# A nanobody against a Chloroflexota DUF1330 protein

The target is a DUF1330 domain-containing protein from a Chloroflexota bacterium: MGHIQVREFNHKKGTEMAGYLIAELNVTDQELFAEFATKIVELVKDYDGRYLVRGGETEVIEGDWSPQRVVVIEFDSYERVQAFAHSAEYKELAEIRSNSSTSSTIIVDGV

The starting nanobody is: EVQLVESGGGLVQAGGSLRLSCVASGIRRLGPFVAWYRQPPGNERDWVATIANGDTQYADSVKGRFTVSRDNAKNTLYLQMNSLEPEDTATYYCWDADRDIWGQGTLVTVSS

The two are predicted to dock like this:
């Protein structure tokens, strides 16, 4: 048992698994959706989120899923994206989104 | 630095046509959600037309007269304006919605 452990260098406590919000949207009212799209950016910034995908081109490789618009947002942790998605501010913006699009949204713990 | 620059405005007689261009620089490609807005003198900025993920929508006041299009190779958004009316007089702005970046505008004046 004579191993010296380097526990004092176990200070990677700040490196948590990222958390993700993943959404698909089908925009039906482009003028109204623009209001949502503008306002949600500020809220994402308030939670230190980073857009990884925002409406980029998609190609169906397999299956029936053929989304018009895909959004992927990375947050520092799953707990952070939970706080974002459950916030009162997010719920207000979700009303604008639901009046201007159809959507499915999930949050996902990363590796 | 990303910039959007509109051009093609000017003075035109009622019934005439103009083609506006909005050229993006500092990015490889304009975003998938791009729009034209206009601000008539002394009034608020009004929506004109949008391209979002390949689909187009138009304000009722311009349907059938205006056409929005884009050329990805030139990183440019266009607005073809036909059958212009004095009520179309405004400064026209392009907008990249996902980046929330506006151009500085190009003035269109339609005279009777």
């Amino acid at each position: 048992m004579g191993h010296i452990q380097v526990r004092e260098f176990n200070h990677k406590k700040g490196t948590e698994m990222a958390g993700y919000l993943i959404a698909e949207l089908n925009v039906t009212d482009q003028e109204l959706f623009a209001e949502f799209a503008t306002k949600i950016v500020e809220l994402v910034k308030d939670y230190d989120g980073r857009y990884l995908v925002r409406g980029g081109e998609t190609e169906v490789i397999e299956g029936d899923w053929s989304p018009q618009r895909v959004v992927v947002i990375e947050f520092d942790s799953y707990e952070r994206v939970q706080a974002f998605a459950h916030s009162a501010e997010y719920k207000e913006l979700a009303e604008i989104r639901s009046n201007s699009s159809t959507s499915s949204t999930i949050i996902v713990d990363g590796v | 630095e990303v910039q959007l620059v509109e051009s093609g405005g000017g003075l035109v007689q009622a019934g005439g046509s103009l083609r506006l261009s909005c050229v993006a620089s500092g990015i490889r490609r304009l975003g998938p959600f791009v729009a034209w807005y206009r601000q008539p003198p002394g009034n608020e900025r009004d929506w004109v037309a949008t391209i979002a993920n390949g689909d187009t929508q138009y304000a009722d006041s311009v349907k059938g007269r205006f056409t929005v299009s884009r050329d990805n190779a030139k990183n440019t958004l266009y607005l073809q304006m036909n059958s212009l009316e004095p009520e179309d007089t405004a400064t026209y702005y392009c907008w990249d919605a996902d980046r929330d970046i506006w151009g500085q505008g190009t003035l269109v004046t339609v005279s009777s």

The site joins a helical stretch of the target, Q30 to K45, to strand residues V27, R54 and R69 and neighboring loops. At the outset, the nanobody's CDR2 gathers around target Q30, its F33 rests against the helix, and its D98 pairs with target R54 and R69.

All structures and binding effects here are computed predictions, not laboratory measurements. Numbering is sequential along each chain rather than by an antibody scheme, and residues belong to the nanobody unless labeled as the target's. Each round is compared with the template, the best design so far.

## The loops around target Q30 and R54

Round 1, A52R+D55T+W95I, gives a large predicted loss. In the template, A52 and D55 touch target Q30, and W95 lies on target A34. Arginine may crowd the space alanine occupies, but the variant has no reliable pose to check this against.

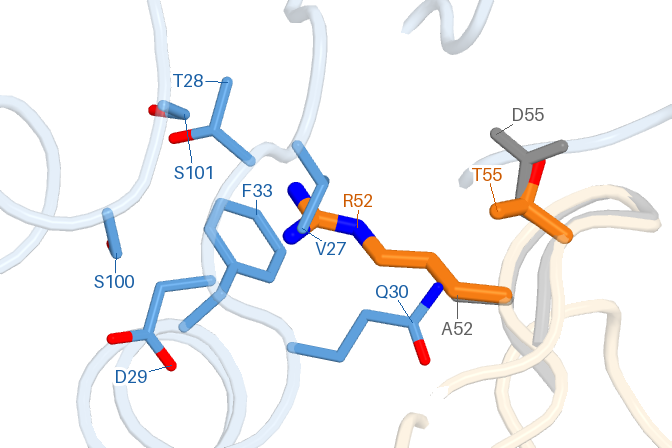
A52R+D55T overlaid on the template pose near target Q30 and F33, with old side chains gray, new ones orange and target residues blue. The close-ups each come from a single predicted structure, whose polar contacts are dashed; only those that persist from model to model count as bonds in the text.

In round 2, N53I+D98S makes predicted binding much weaker, leaving the pose uncertain. Isoleucine cannot reproduce N53's side-chain hydrogen bonding at the backbone of target G55, and serine lacks the charge for D98's salt bridges. Either could be costly.

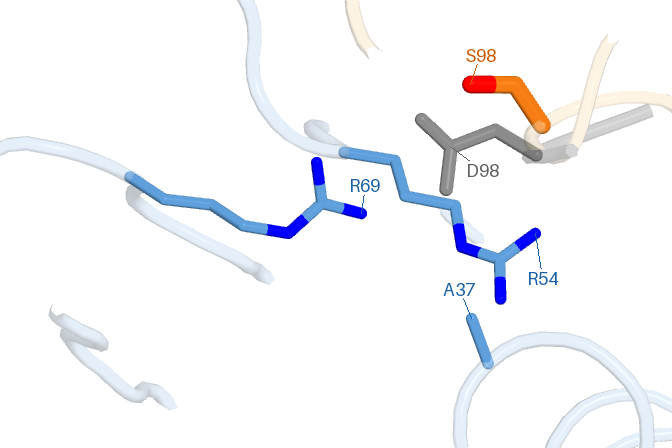
D98S overlaid on the template pose, beside target R54 and R69.

With F33Y+A52T+W95T in round 3, predicted affinity is far lower. No dependable complex emerges. The CDR1 ring of F33 normally nestles against target Q30, F33 and A34, where an added hydroxyl may be hard to accommodate.

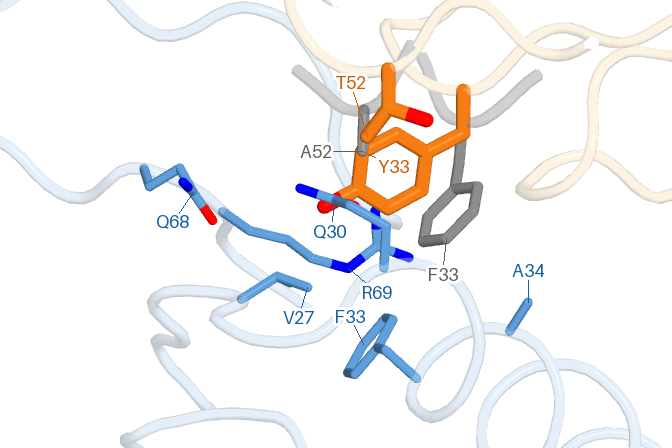
F33Y+A52T with target Q30, F33 and A34.

Round 4, R29S+N53G+D98N, is predicted to bind much worse, and its placement is unresolved. R29 only grazes target E57. Asparagine keeps roughly D98's shape without its charge, which hints that the charge matters, although N53 loses its side chain too.

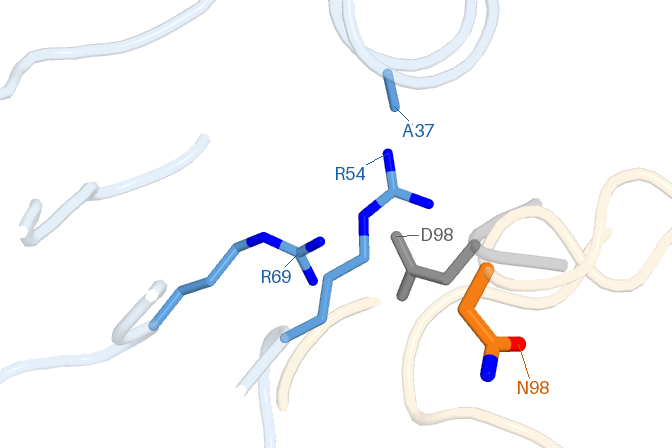
D98N overlaid on the template pose, facing target R54 and R69.

R29D+D55H, round 5, brings a large predicted loss. An acid at 29 might repel target E57, while histidine may disturb D55's hydrogen bonds to target Q30 and Q68. Without a credible pose, both remain guesses.

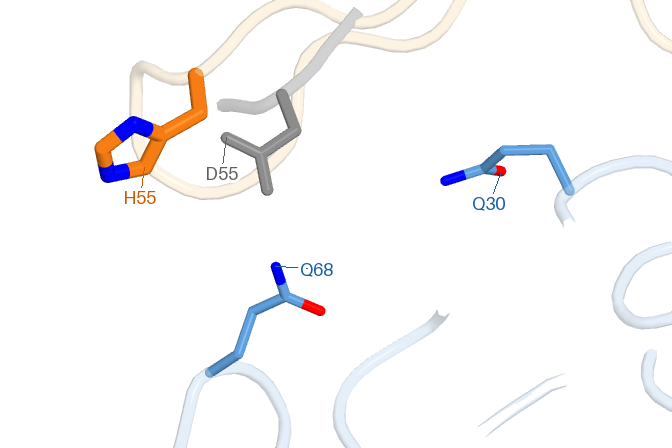
D55H beside target Q30 and Q68.

Round 6 combines F33Q+T50S+I51L+D98P, and predicted affinity falls steeply. The aromatic ring on the target helix and the acid at the target arginines disappear together, alongside subtler changes near target Q30. The complex cannot be placed reliably, and the starting design remains the template.

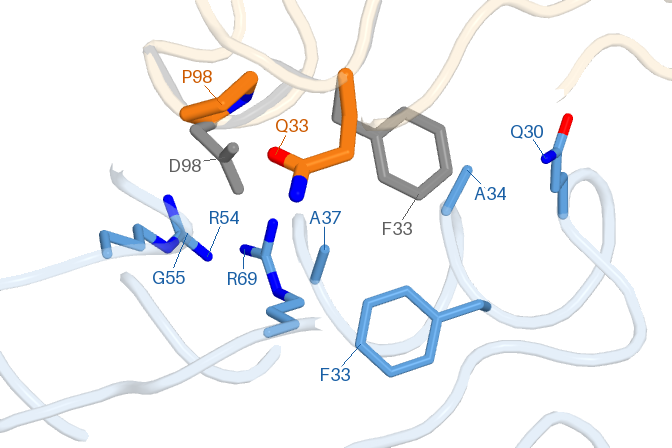
D98P and F33Q overlaid on the template pose, near target F33, R54 and R69.

## CDR3 and the target helix

Round 7, A52N+A97L, gives a large predicted gain and becomes the template. Where A97 merely brushed target R54, L97 packs against target F33, A34 and A37 and hydrogen-bonds to target R54 through its backbone. N52 stays against target Q30 and adds a hydrogen bond to target Q68. Leucine plausibly covers a nonpolar patch that alanine could not reach, though the credit is shared. The gain comes even as D98 gives up its salt bridge to target R54, keeping the one to target R69.

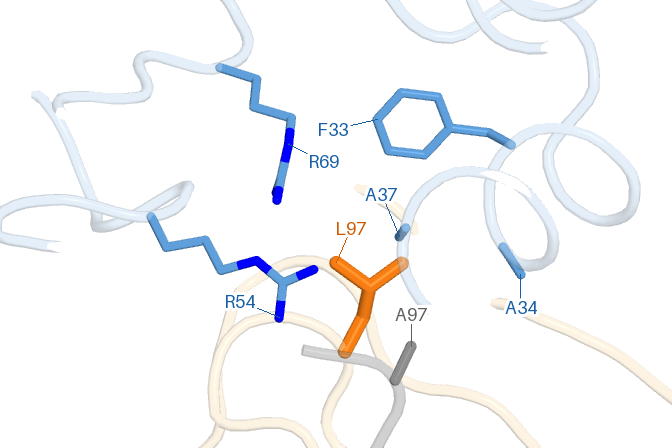
A97L among target F33, A34, A37 and R54.

For N53H+W95Q+D98M in round 8, predicted binding is much weaker, with no trustworthy pose. N53 is by now peripheral, so likelier causes are the missing salt bridge to target R69 or the polar glutamine replacing a ring on target A34.

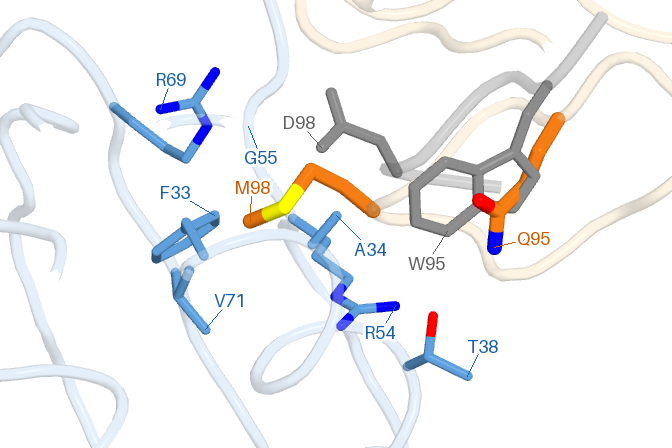
D98M and W95Q with target A34, R54 and R69.

Round 9, F33R+D55G+L97V, is predicted to bind far worse. Arginine puts a charge where F33 now meets target V27, Q30 and F33, and valine has less reach toward the helix than leucine. The geometry is too uncertain to separate these effects from that of a flexible glycine in CDR2.

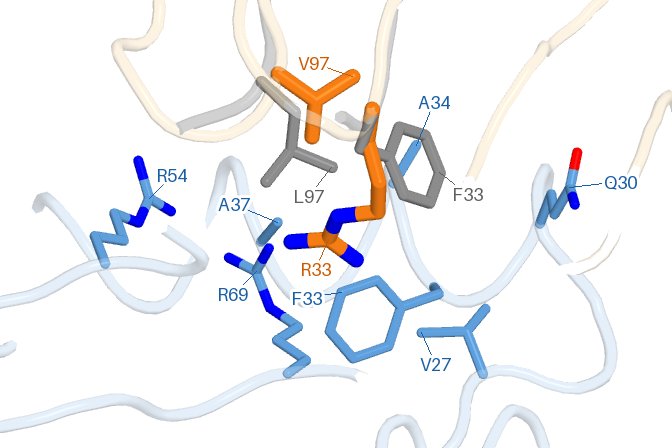
F33R and L97V overlaid on the template pose, against target V27, F33, A34 and A37.

## The edge at target G55 and Q68

Predicted affinity drops sharply in round 10, with P32G+F33E+N52D. No convincing pose is found. Glutamate probably suits F33's largely nonpolar seat poorly, glycine may loosen CDR1, and N52's amide at target Q68 becomes an acid.

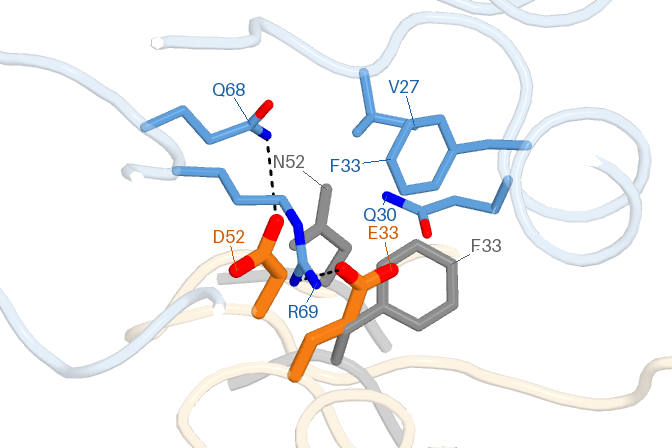
F33E and N52D near target V27, F33 and Q68.

In round 11, P32N+V34L+D55K yields stronger predicted binding and takes over as template. P32 had only skimmed target G55, whereas N32 hydrogen-bonds to its backbone, a plausible source of the gain. K55 keeps the backbone hydrogen bond to target Q30 but drops aspartate's side-chain one, suggesting that the acid is dispensable. L34 makes no lasting contact. Elsewhere, N52 eases off target Q30, L97 leaves target F33, and D98 loses its backbone bond to target R54.

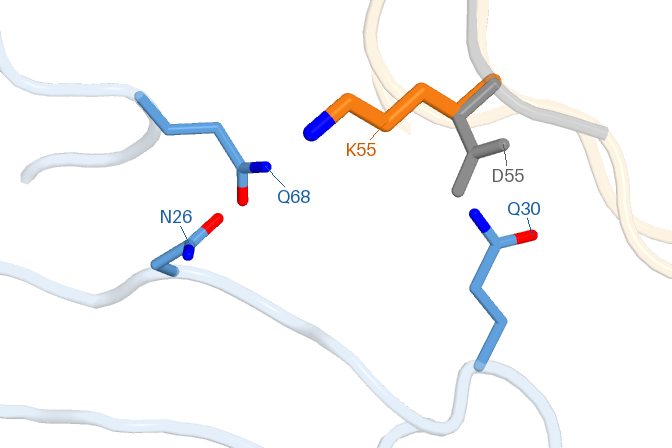
D55K with target N26, Q30 and Q68.

Round 12 introduces N53S+T56I+W95L+R99H; predicted affinity is higher, and this becomes the template. W95's packing on target A34 gives way to a glancing contact between L95 and target T38. I56 only brushes target Q30, as threonine did, while S53 and H99 have no steady partner. The unmutated D100 now packs against target V41, perhaps because CDR3 settles differently, but the mutated residues' own contacts do not explain the gain.

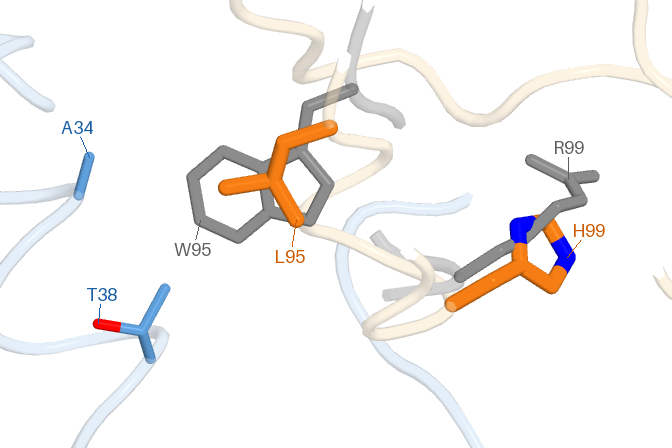
W95L and R99H, shown with target A34 and T38.

## The pocket and backbone around target Q30

R29N+T50D+Q57N in round 13 produces a large predicted loss. D50 preserves threonine's hydrogen bond and packing at target Q30. N57, however, is a methylene shorter than glutamine and loses the hydrogen bonds to the backbone of target T28 and Q30, so reach may matter here. F33 also slips off target V27.

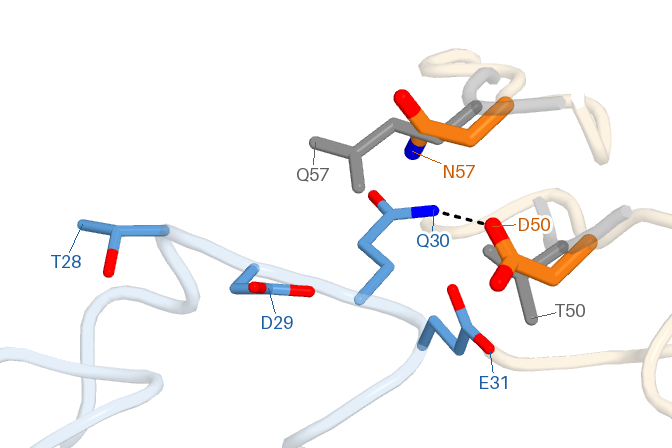
Q57N and T50D along target T28 to E31.

Round 14, R29H+F33Q, leaves predicted binding much weaker and the pose undefined. Since R29 hardly engages the target, removing the ring that packs on target V27, Q30 and F33 is the more obvious suspect.

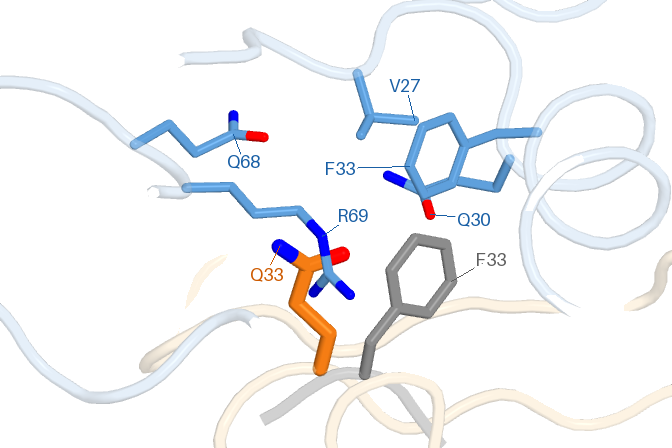
F33Q facing target V27, Q30 and F33.

With Q57L+L95N, round 15 is predicted to bind much worse. L57 still packs on target Q30 but cannot hydrogen-bond to the target backbone, and N95 loses the light touch on target T38. Read alongside round 13, this suggests that position 57 needs both length and a polar tip.

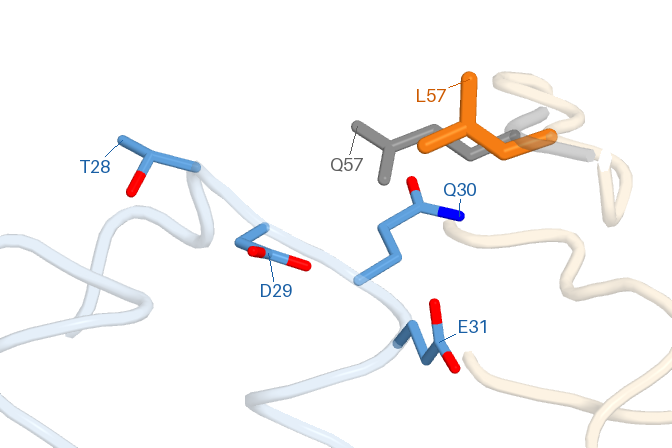
Q57L along target T28 to E31.

## The basic patch at target R54 and R69

Round 16, R29Y+D98T, has far lower predicted affinity. T98 loses the salt bridge to target R69 and scarcely reaches target R54, Y29 finds no stable contact, and F33 leaves target V27. The missing charge is a reasonable explanation, consistent with the earlier replacements of D98.

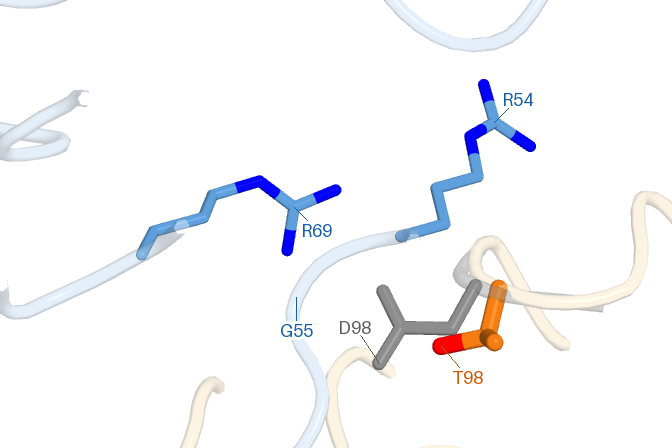
D98T beside target R54, G55 and R69.

In round 17, R29F+N32T+N52D+K55D gives a large predicted loss. Yet T32 keeps the bond to target G55 and adds one to target R69, D52 gains a salt bridge to target R69 and a hydrogen bond to target Q68, and D55 regains its side-chain bond to target Q30. Only F29 loses a contact, and a faint one. These contacts do not explain the result; the cost of desolvating added acids is one possibility.

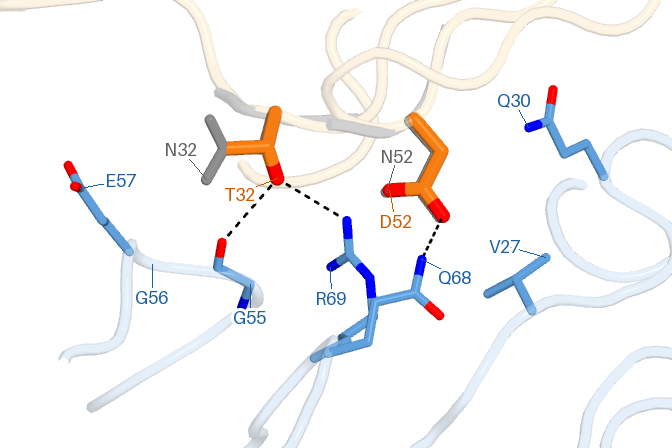
N52D and N32T with target G55, Q68 and R69.

N32H+F33W, round 18, makes predicted binding far weaker, with no secure placement. Both neighbors grow: histidine may not preserve the bond to target G55, and tryptophan may be too big for phenylalanine's seat.

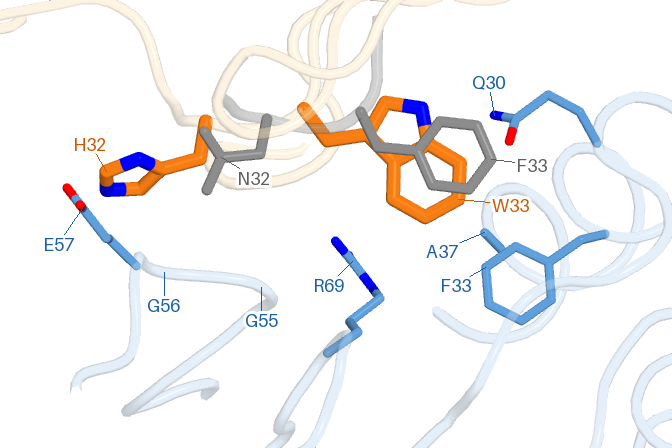
F33W and N32H near target F33, G55 and R69.

Round 19, N32S+T50N+D98S+D100V, is predicted to bind much worse. It alters side chains that meet target G55, Q30, R69 and V41 all at once, including the salt-bridging acid. With the pose unresolved, none can be singled out.

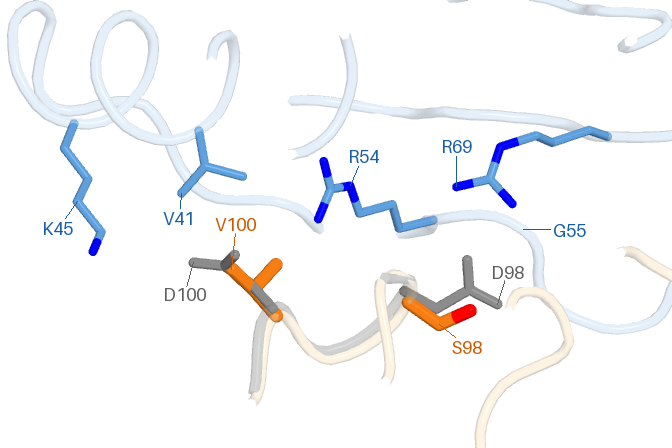
D100V and D98S overlaid on the template pose, near target V41, K45, R54 and R69.

## What this target wants

The best design overall is the round 12 template, which carries the mutations of rounds 7, 11 and 12. It is predicted to bind much better than the start, with a confidently modeled interface: EVQLVESGGGLVQAGGSLRLSCVASGIRRLGNFLAWYRQPPGNERDWVATINSGKIQYADSVKGRFTVSRDNAKNTLYLQMNSLEPEDTATYYCLDLDHDIWGQGTLVTVSS

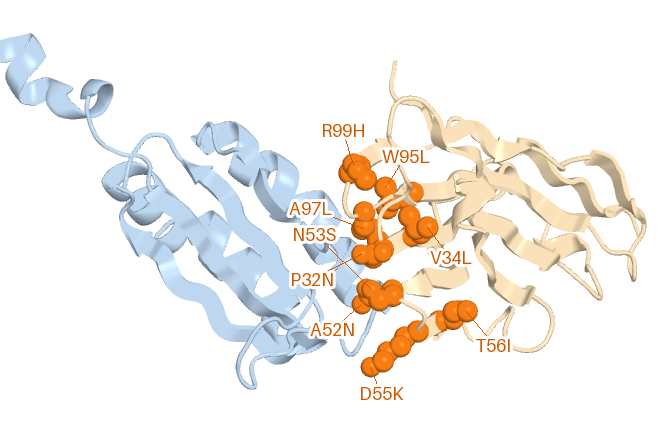
The final complex, with the target pale blue, the nanobody pale orange and side chains that differ from the start as orange spheres.

The predictions favor nonpolar cover for the target helix: phenylalanine at 33 against target V27, Q30 and F33, and leucine at 97 on target A34. W47 on target E31 and D100 on target V41 flank these contacts.

Around this they favor well-placed polar groups. Aspartate at 98 pairs with target R69, glutamine at 57 reaches the backbone of target T28 and Q30, and asparagine at 32 meets the backbone of target G55. T50 and the backbone of K55 also hold target Q30. Positions 53, 56, 95 and 99 tolerate change with little direct contact.

The predictions argue against making position 33 polar, charged or larger, neutralizing D98, shortening Q57 or removing its amide, and adding acids to CDR2 simply to gain contacts. Every variant replacing R29 also has much weaker predicted binding despite its faint contact, so it is prudent to keep it. Because no mutation is tested alone, these preferences are inferences from combinations.